Scientist: One aspartate on our target, an SRPBCC domain-containing protein, sits ringed by nanobody side chains.

The target sequence is: MNDLEPTGELLVVDGKGTVRMEDLYRTDIDNLWAAITSPHRVARWLGSVKGDLRVGGLVHMSLVSGWDGPARIDTCDPPHHLSLTNNPGAADETRMVATLTREGPLTRLRIEEAGFPLDATPFHGSGWQAHVEDLRAHLEGRPASDWETRWKALTPGYQEIARTRLLT

The starting nanobody is: EVQLQASGGGLVQAGGSLRLSCAASRSISSDEVMGWYRQAPGKQRELVASIFDGDITLYPDSVKGRFAISRDNAENTVYLQMNSLKPEDTAVYYCNTFRYYQPRFWGQGTQVTVSS

Predicted structure:
Amino acid sequence: MNDLEPTGELLVVDGKGTVRMEDLYRTDIDNLWAAITSPHRVARWLGSVKGDLRVGGLVHMSLVSGWDGPARIDTCDPPHHLSLTNNPGAADETRMVATLTREGPLTRLRIEEAGFPLDATPFHGSGWQAHVEDLRAHLEGRPASDWETRWKALTPGYQEIARTRLLT
Amino acid sequence: EVQLQASGGGLVQAGGSLRLSCAASRSISSDEVMGWYRQAPGKQRELVASIFDGDITLYPDSVKGRFAISRDNAENTVYLQMNSLKPEDTAVYYCNTFRYYQPRFWGQGTQVTVSS
Repeated sequence: MNDLEPTGELLVVDGKGTVRMEDLYRTDIDNLWAAITSPHRVARWLGSVKGDLRVGGLVHMSLVSGWDGPARIDTCDPPHHLSLTNNPGAADETRMVATLTREGPLTRLRIEEAGFPLDATPFHGSGWQAHVEDLRAHLEGRPASDWETRWKALTPGYQEIARTRLLT
Repeated sequence: EVQLQASGGGLVQAGGSLRLSCAASRSISSDEVMGWYRQAPGKQRELVASIFDGDITLYPDSVKGRFAISRDNAENTVYLQMNSLKPEDTAVYYCNTFRYYQPRFWGQGTQVTVSS
């Protein structure tokens, strides 16, 4: 309805911020799994992933957001579950989990990333929404957005969520 | 790259006030977050206050209503007004700034000591 309405959630866990994105996609689970795990597919909506893609492997990511850094593959259970640790061992380490579930002709995707400083969390909320909108565009054969422009447009809504939800 | 100069710490009795200042070496844009963290001995560094776009502020419950962050763009400076200080507020206070997905820039700490 409102194209600036936040579709994600912001949560506080152990004094840190968590972003959660969850939605249904008009595709089968194997196609969605390939879209989020194959580097050539991921490059269409998220960014560059290079390195050792096995469980326990270290990859380097250069995302459209400007994030550039290492991640470790922690778990990978095709076509249902993937988890990574971003910046492993660093003070700004975060953990990302993606879960896929079949729902008839649709597939549910839930993405959580946890460990953000509270003051950074709303920007990661608008960032993830812009990313998953580009994922949907990729799945539908449409071009990705201008991520930075979309991110900026979405950010005020997530800042309002942070003001009300992260300052209990 | 930016350098941040924090000042205003000191020793104060419980119930007192202090004002911290953090001067930036360049203009800070409206899409940059400025803020204050603190670290007490044996504890992790924790958020105290942040300000975005001149007036969007965040505070944890432990300081809400007692601390106020403000920003003077003409002076490239952020302030932390600390009122009704408690011994529990004793810590090294650090200012910082960041833009989304870029590394934070941190000032040197300024010690605040609140005596009972």

What surrounds that aspartate?

Colleague: Numbering sequentially along each chain, it is target Asp119. Binder Tyr37 hydrogen-bonds to it and Arg104 forms a salt bridge, while the CDR loops also cover nearby target Phe123. Nothing here comes from an assay: all structures and binding effects are computed.

Scientist: Is the F52Y variant an improvement in binding?

Colleague: Yes, a predicted improvement, and it becomes the running best. This CDR2 ring still lies against target Phe123 and Gln159, and now reaches Thr155. The hydroxyl may suit that polar edge, although binder Tyr100 loses its hydrogen bond to the target's Phe123 backbone.

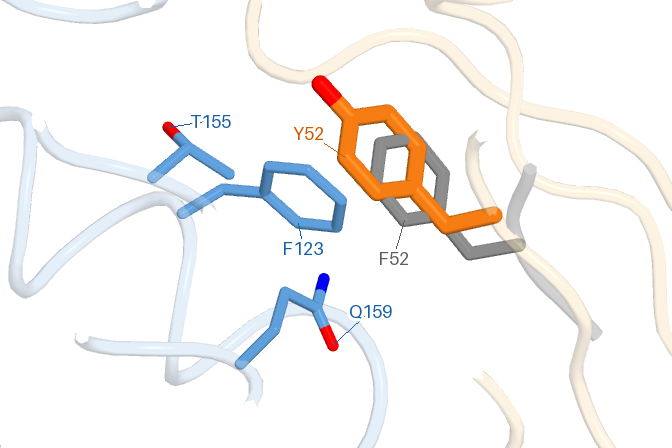
F52Y is shown with the old side chain gray, the new one orange, and target Phe123, Thr155 and Gln159 blue. Throughout, dashed lines are the polar contacts of just the one model drawn; the discussion ignores those that don't recur across predictions.

Scientist: Is the Y100L variant a weaker or stronger partner?

Colleague: Weaker, by prediction. In CDR3, leucine keeps target Phe123, His124 and Trp151, but gives up Trp147 and the hydrogen bond tyrosine now makes to His124. In this background, the smaller side chain may fill the aromatic patch less well.

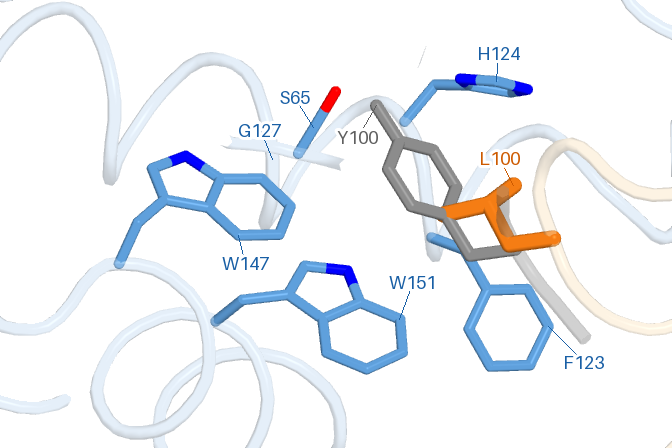
Y100L is shown among target Phe123, His124, Trp147 and Trp151.

Scientist: What's the effect of L58A?

Colleague: Negative, and the predicted drop is large. Leu58 in CDR2 spans target Asp119, Ala162, Arg163 and Leu167. With alanine, no reliable complex emerges, perhaps because a methyl group cannot cover that surface.

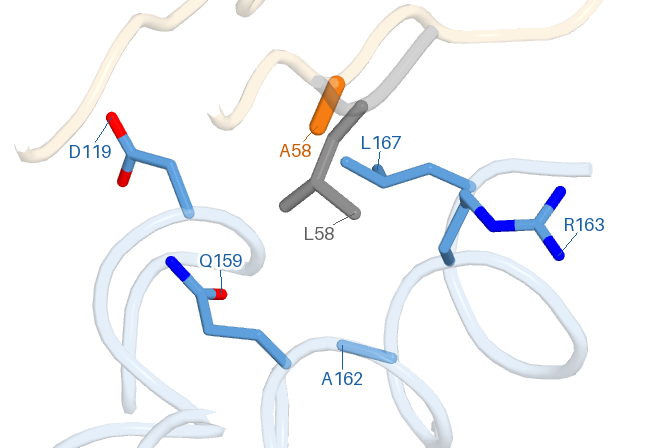
L58A is shown beside target Asp119, Ala162, Arg163 and Leu167.

Scientist: What affinity change is expected for D55G?

Colleague: None to speak of is predicted, so Asp55 stays. Neither side of this CDR2 swap touches the target consistently, which probably explains the indifference.

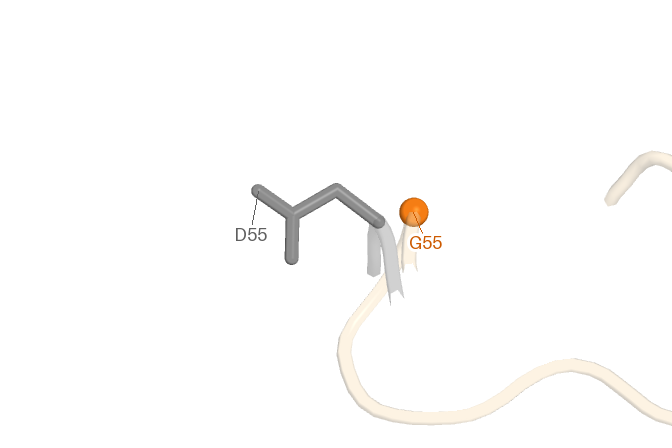
D55G is shown with no target residue close enough to draw.

Scientist: What would you anticipate from V33P, S50G and L58K together?

Colleague: A steep decline in predicted binding. Beforehand, Val33 in CDR1 rests on target Phe123, binder Ser50 grazes target Asp119, and Leu58 covers its patch. Afterward, the nanobody's placement is uncertain. Proline and glycine could disturb the backbone, and lysine brings charge near target Arg163, but their effects cannot be separated.

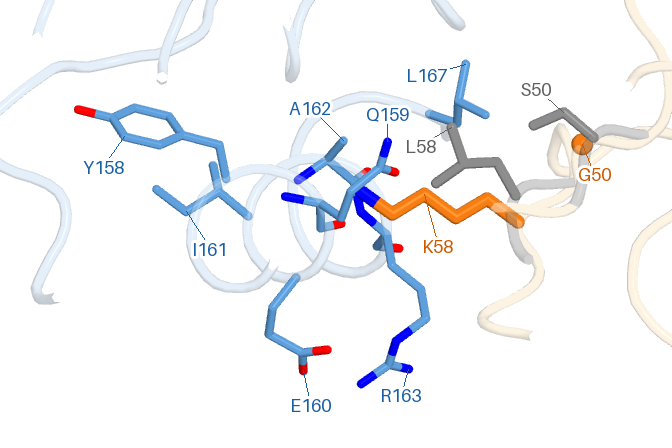
L58K and S50G are overlaid on the earlier design's pose near target Ala162, Arg163 and Leu167.

Scientist: Rate Y52F, L58F and Y100N together: helps, hurts, or neutral?

Colleague: Hurts badly, the prediction says, and leaves no trustworthy pose. Binder position 52 reverts to the ring that lacked target Thr155, position 58 puts more bulk by target Leu167, and position 100 becomes small and polar beside aromatic residues. Any of these might contribute.

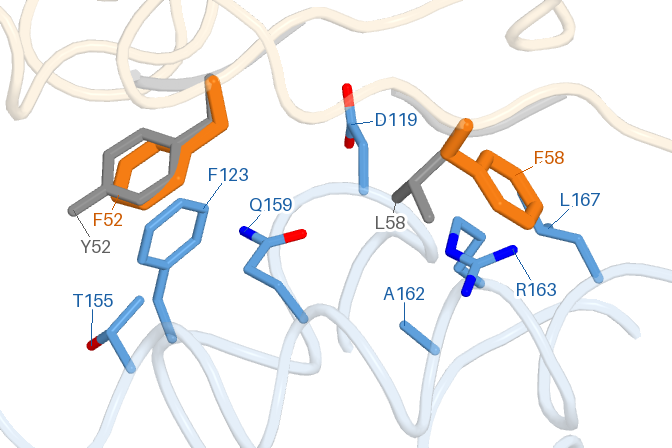
L58F and Y52F are overlaid on the earlier design's pose near target Phe123, Thr155, Arg163 and Leu167.

Scientist: Does R104N improve binding?

Colleague: No, it is a large predicted regression. Arg104 in CDR3 pairs with target Asp119, and the asparagine variant cannot be placed with confidence. Asparagine is shorter and uncharged, so losing the salt bridge is the likely cause.

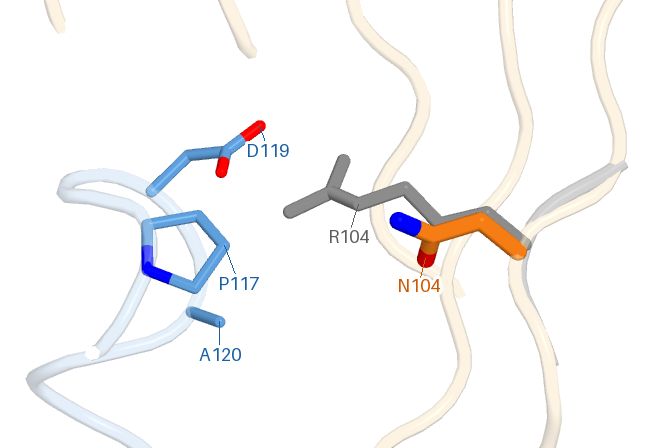
R104N is overlaid on the earlier design's pose beside target Pro117, Asp119 and Ala120.

Scientist: Does Y100F make a weaker or stronger partner?

Colleague: Apparently neither, as modelled, so tyrosine stays. Phenylalanine retains target Phe123, His124 and Trp151 while losing Trp147 and the His124 hydrogen bond. Leucine loses those too, so they alone cannot explain its decline; ring shape or bulk may matter in this background.

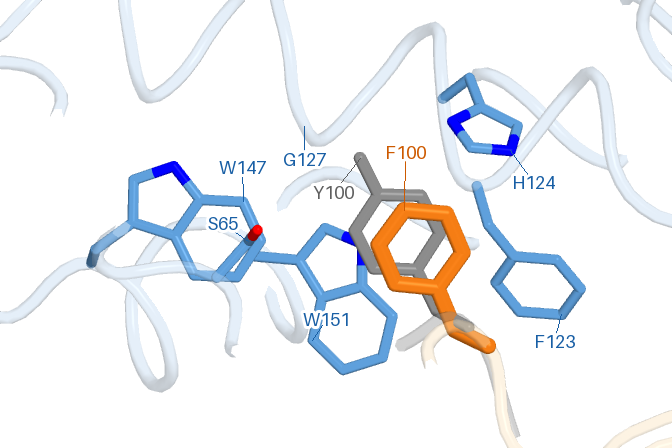
Y100F is shown among target Phe123, His124, Trp147 and Trp151.

Scientist: What's the effect of I56N, L58I and Y101T?

Colleague: Negative, by prediction. In CDR2, position 56 trades packing against target Gln159 for a hydrogen bond to Arg163, while position 58 keeps target Asp119 and Leu167 but loses Ala162 and Arg163. In CDR3, position 101 shifts from target Ser65 to Trp67. Binder Ser50 gains packing and a hydrogen bond with target Asp119. The new polar contacts may not repay the lost packing, though no single edit can be blamed.

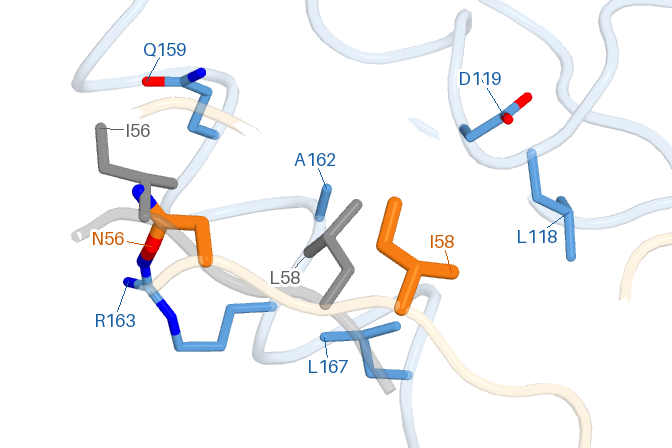
L58I and I56N are shown near target Asp119, Gln159, Arg163 and Leu167.

Scientist: What affinity change is expected from S30D, Y52A and Y100L?

Colleague: A predicted increase, and all three enter the running best. Position 30 in CDR1 makes no lasting contact either way. Ala52 only brushes target Phe123 and Gln159, and Leu100 again lacks target Trp147 and the His124 hydrogen bond. Binder Leu58 also loses target Asp119, and binder Phe98 loses target Phe123. These contacts don't explain the gain. Since Y100L alone is unfavorable, its effect seems to depend on, or be outweighed by, its companions.

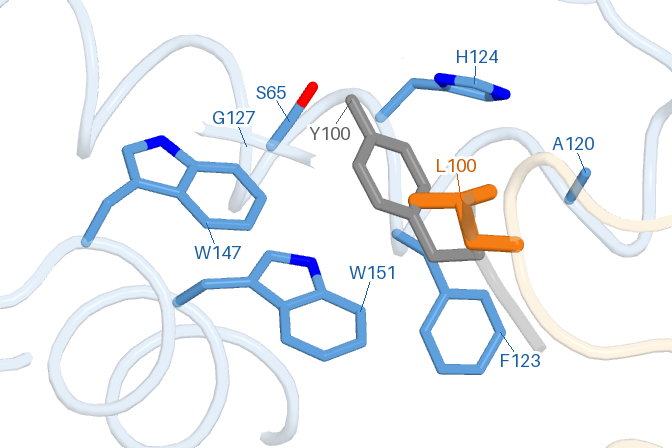
Y100L is shown with target Ala120, Phe123, His124 and Trp151.

Scientist: What would you anticipate from Y59W?

Colleague: A large computed decline. Either ring at this CDR2 position merely skims target Leu167, and binder Leu58 even regains target Asp119. The contacts offer no explanation, though tryptophan might fit poorly within the nanobody itself.

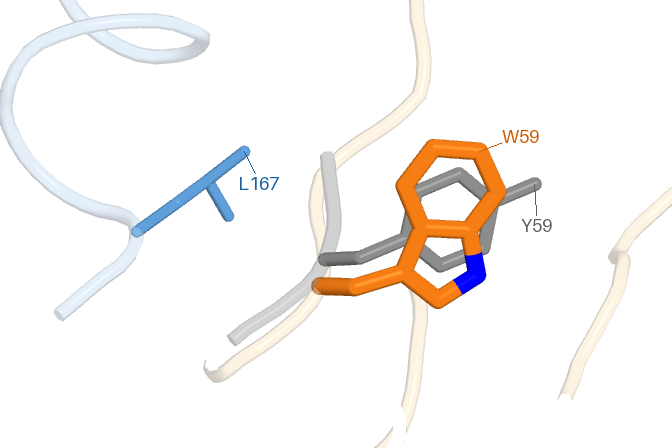
Y59W is shown beside target Leu167.

Scientist: How do L58V, F98L and R104Y rate together?

Colleague: They hurt predicted binding severely, and the complex becomes uncertain. Valine shortens the side chain facing target Ala162 and Leu167, leucine removes a CDR3 ring from target Asp119 and Ala120, and tyrosine cannot form the salt bridge. That loss echoes R104N, but isn't isolated here.

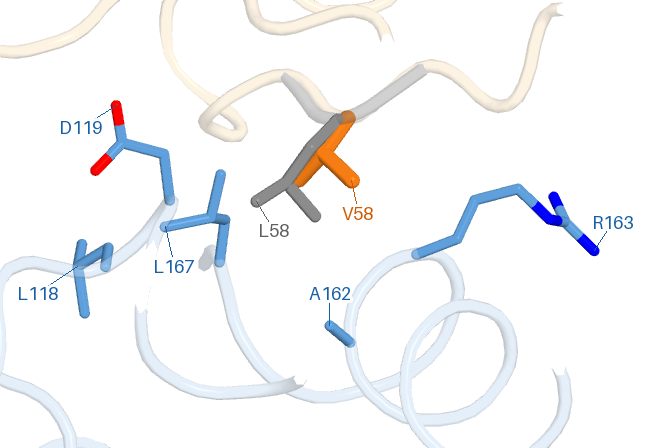
L58V is overlaid on the earlier design's pose near target Ala162 and Leu167.

Scientist: Is the variant with I56R, Y101R and R104K an improvement?

Colleague: No, a major regression in the prediction, with no dependable pose. In the running best, Ile56 meets target Gln159, Tyr101 meets target Ser65, Trp67 and His124, and Arg104 pairs with target Asp119. Lysine keeps the charge but lacks arginine's broad hydrogen-bonding tip, and the new arginines put charge on neutral contacts. Either could matter.

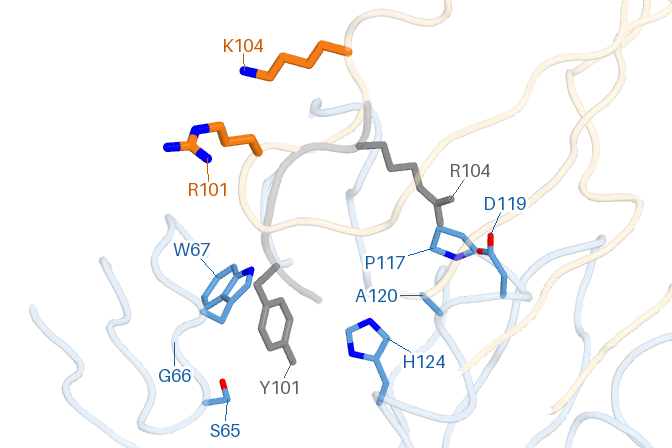
Y101R and R104K are overlaid on the earlier design's pose near target Trp67, Asp119 and His124.

Scientist: Is Y101G a weaker or stronger partner?

Colleague: Weaker, it appears from the prediction. Tyrosine lies against target Ser65, Trp67 and His124 and hydrogen-bonds to the histidine. Glycine has no side chain and holds none of these, presumably leaving that patch uncovered.

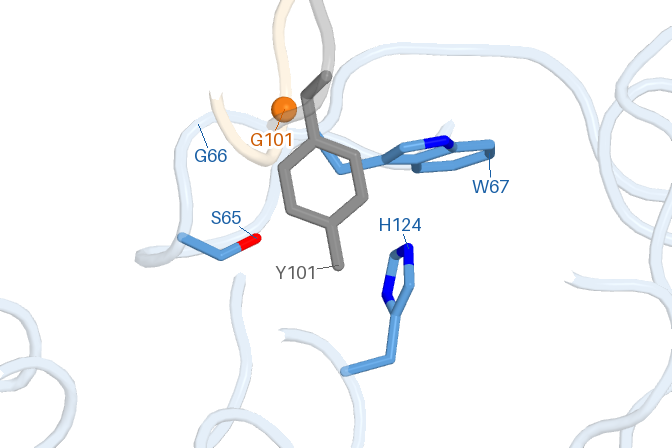
Y101G is shown beside target Ser65, Gly66, Trp67 and His124.

Scientist: And the effect of Y101M?

Colleague: Negative, as computed. Methionine reaches the same target residues as tyrosine but lacks the His124 hydrogen bond. Reach alone seems insufficient; the flat ring, its hydroxyl or both may count.

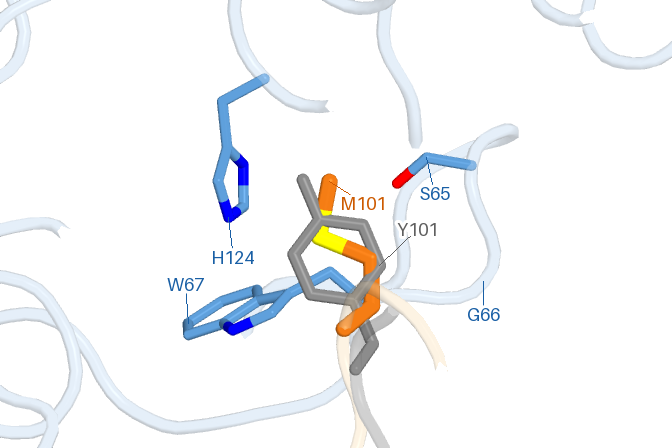
Y101M is shown beside target Ser65, Gly66, Trp67 and His124.

Scientist: What is the expected affinity change for F98K?

Colleague: A large predicted decrease. Phe98 rests against target Asp119 and Ala120, whereas lysine yields no convincing bound arrangement. A positive charge near aspartate sounds attractive, but this position probably needs a broad packing surface, and burying a charge is costly.

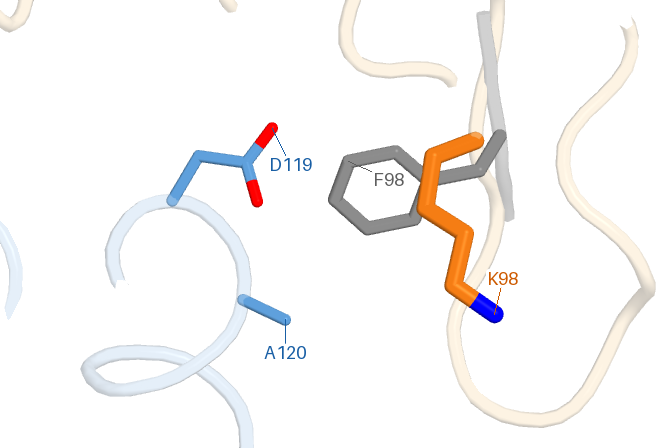
F98K is shown next to target Asp119 and Ala120.

Scientist: What outcome would you anticipate for F98W?

Colleague: An improvement in predicted binding, so it joins the running best. Tryptophan keeps target Asp119 and Ala120, reaches Phe123 and adds a hydrogen bond to Asp119. Its large ring with an NH donor plausibly serves both the aromatic and the acidic neighbor, even though binder Tyr101 loses its hydrogen bond to target His124.

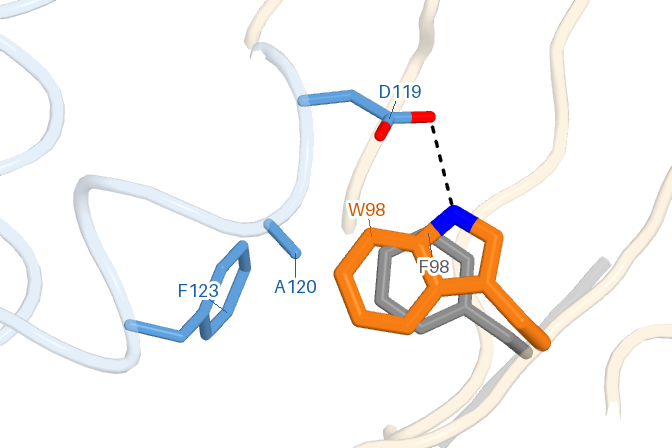
F98W is shown next to target Asp119, Ala120 and Phe123.

Scientist: Rate D30S: helps, hurts, or neutral?

Colleague: Neutral in the prediction, so Asp30 stays. Neither residue engages the target steadily. This suggests that the earlier combined gain owes more to Y52A, alone or with Y100L, than to S30D.

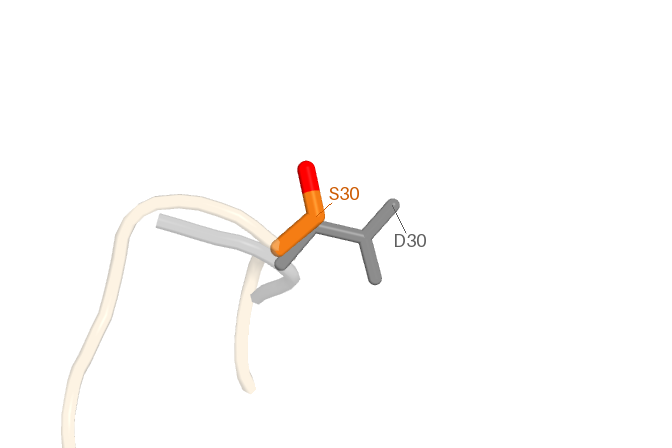
D30S is shown with no target residue close enough to draw.

Scientist: Which design is best overall?

Colleague: The one carrying S30D, F52A, F98W and Y100L relative to the start. It is predicted to bind far better, with a confidently modelled interface.

Its sequence is: EVQLQASGGGLVQAGGSLRLSCAASRSISDDEVMGWYRQAPGKQRELVASIADGDITLYPDSVKGRFAISRDNAENTVYLQMNSLKPEDTAVYYCNTWRLYQPRFWGQGTQVTVSS

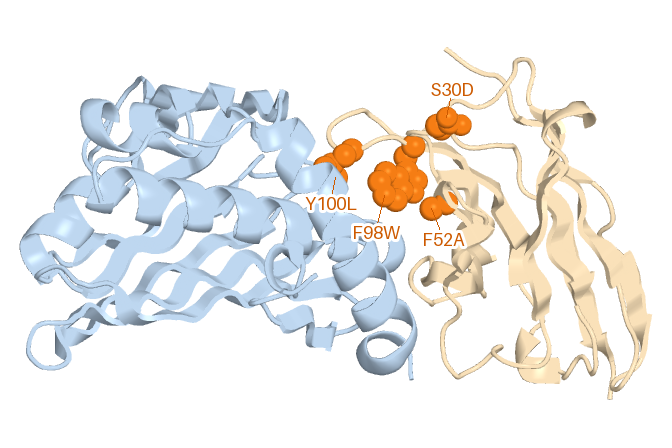
The final complex shows the target pale blue, the binder pale orange, and side chains differing from the start as orange spheres.

Scientist: So what does this target want from a binder?

Colleague: The predictions favor surrounding target Asp119 with a salt bridge from binder Arg104, hydrogen bonds from Tyr37 and Trp98, and packing from Leu47. They favor leucine at binder position 58 against target Ala162, Arg163 and Leu167, and tyrosine at 101 against target Ser65, Trp67 and His124. Binder position 100 suits a hydrophobic side chain facing target Phe123 and Trp151: a ring fares better alongside Tyr52, while leucine works alongside Ala52, so those positions are best judged together.

They disfavor cutting back Leu58, swapping Arg104 for a short neutral residue, putting lysine at 98 or tryptophan at 59, and replacing Tyr101 with glycine or methionine. The swaps at binder positions 30 and 55 make little predicted difference.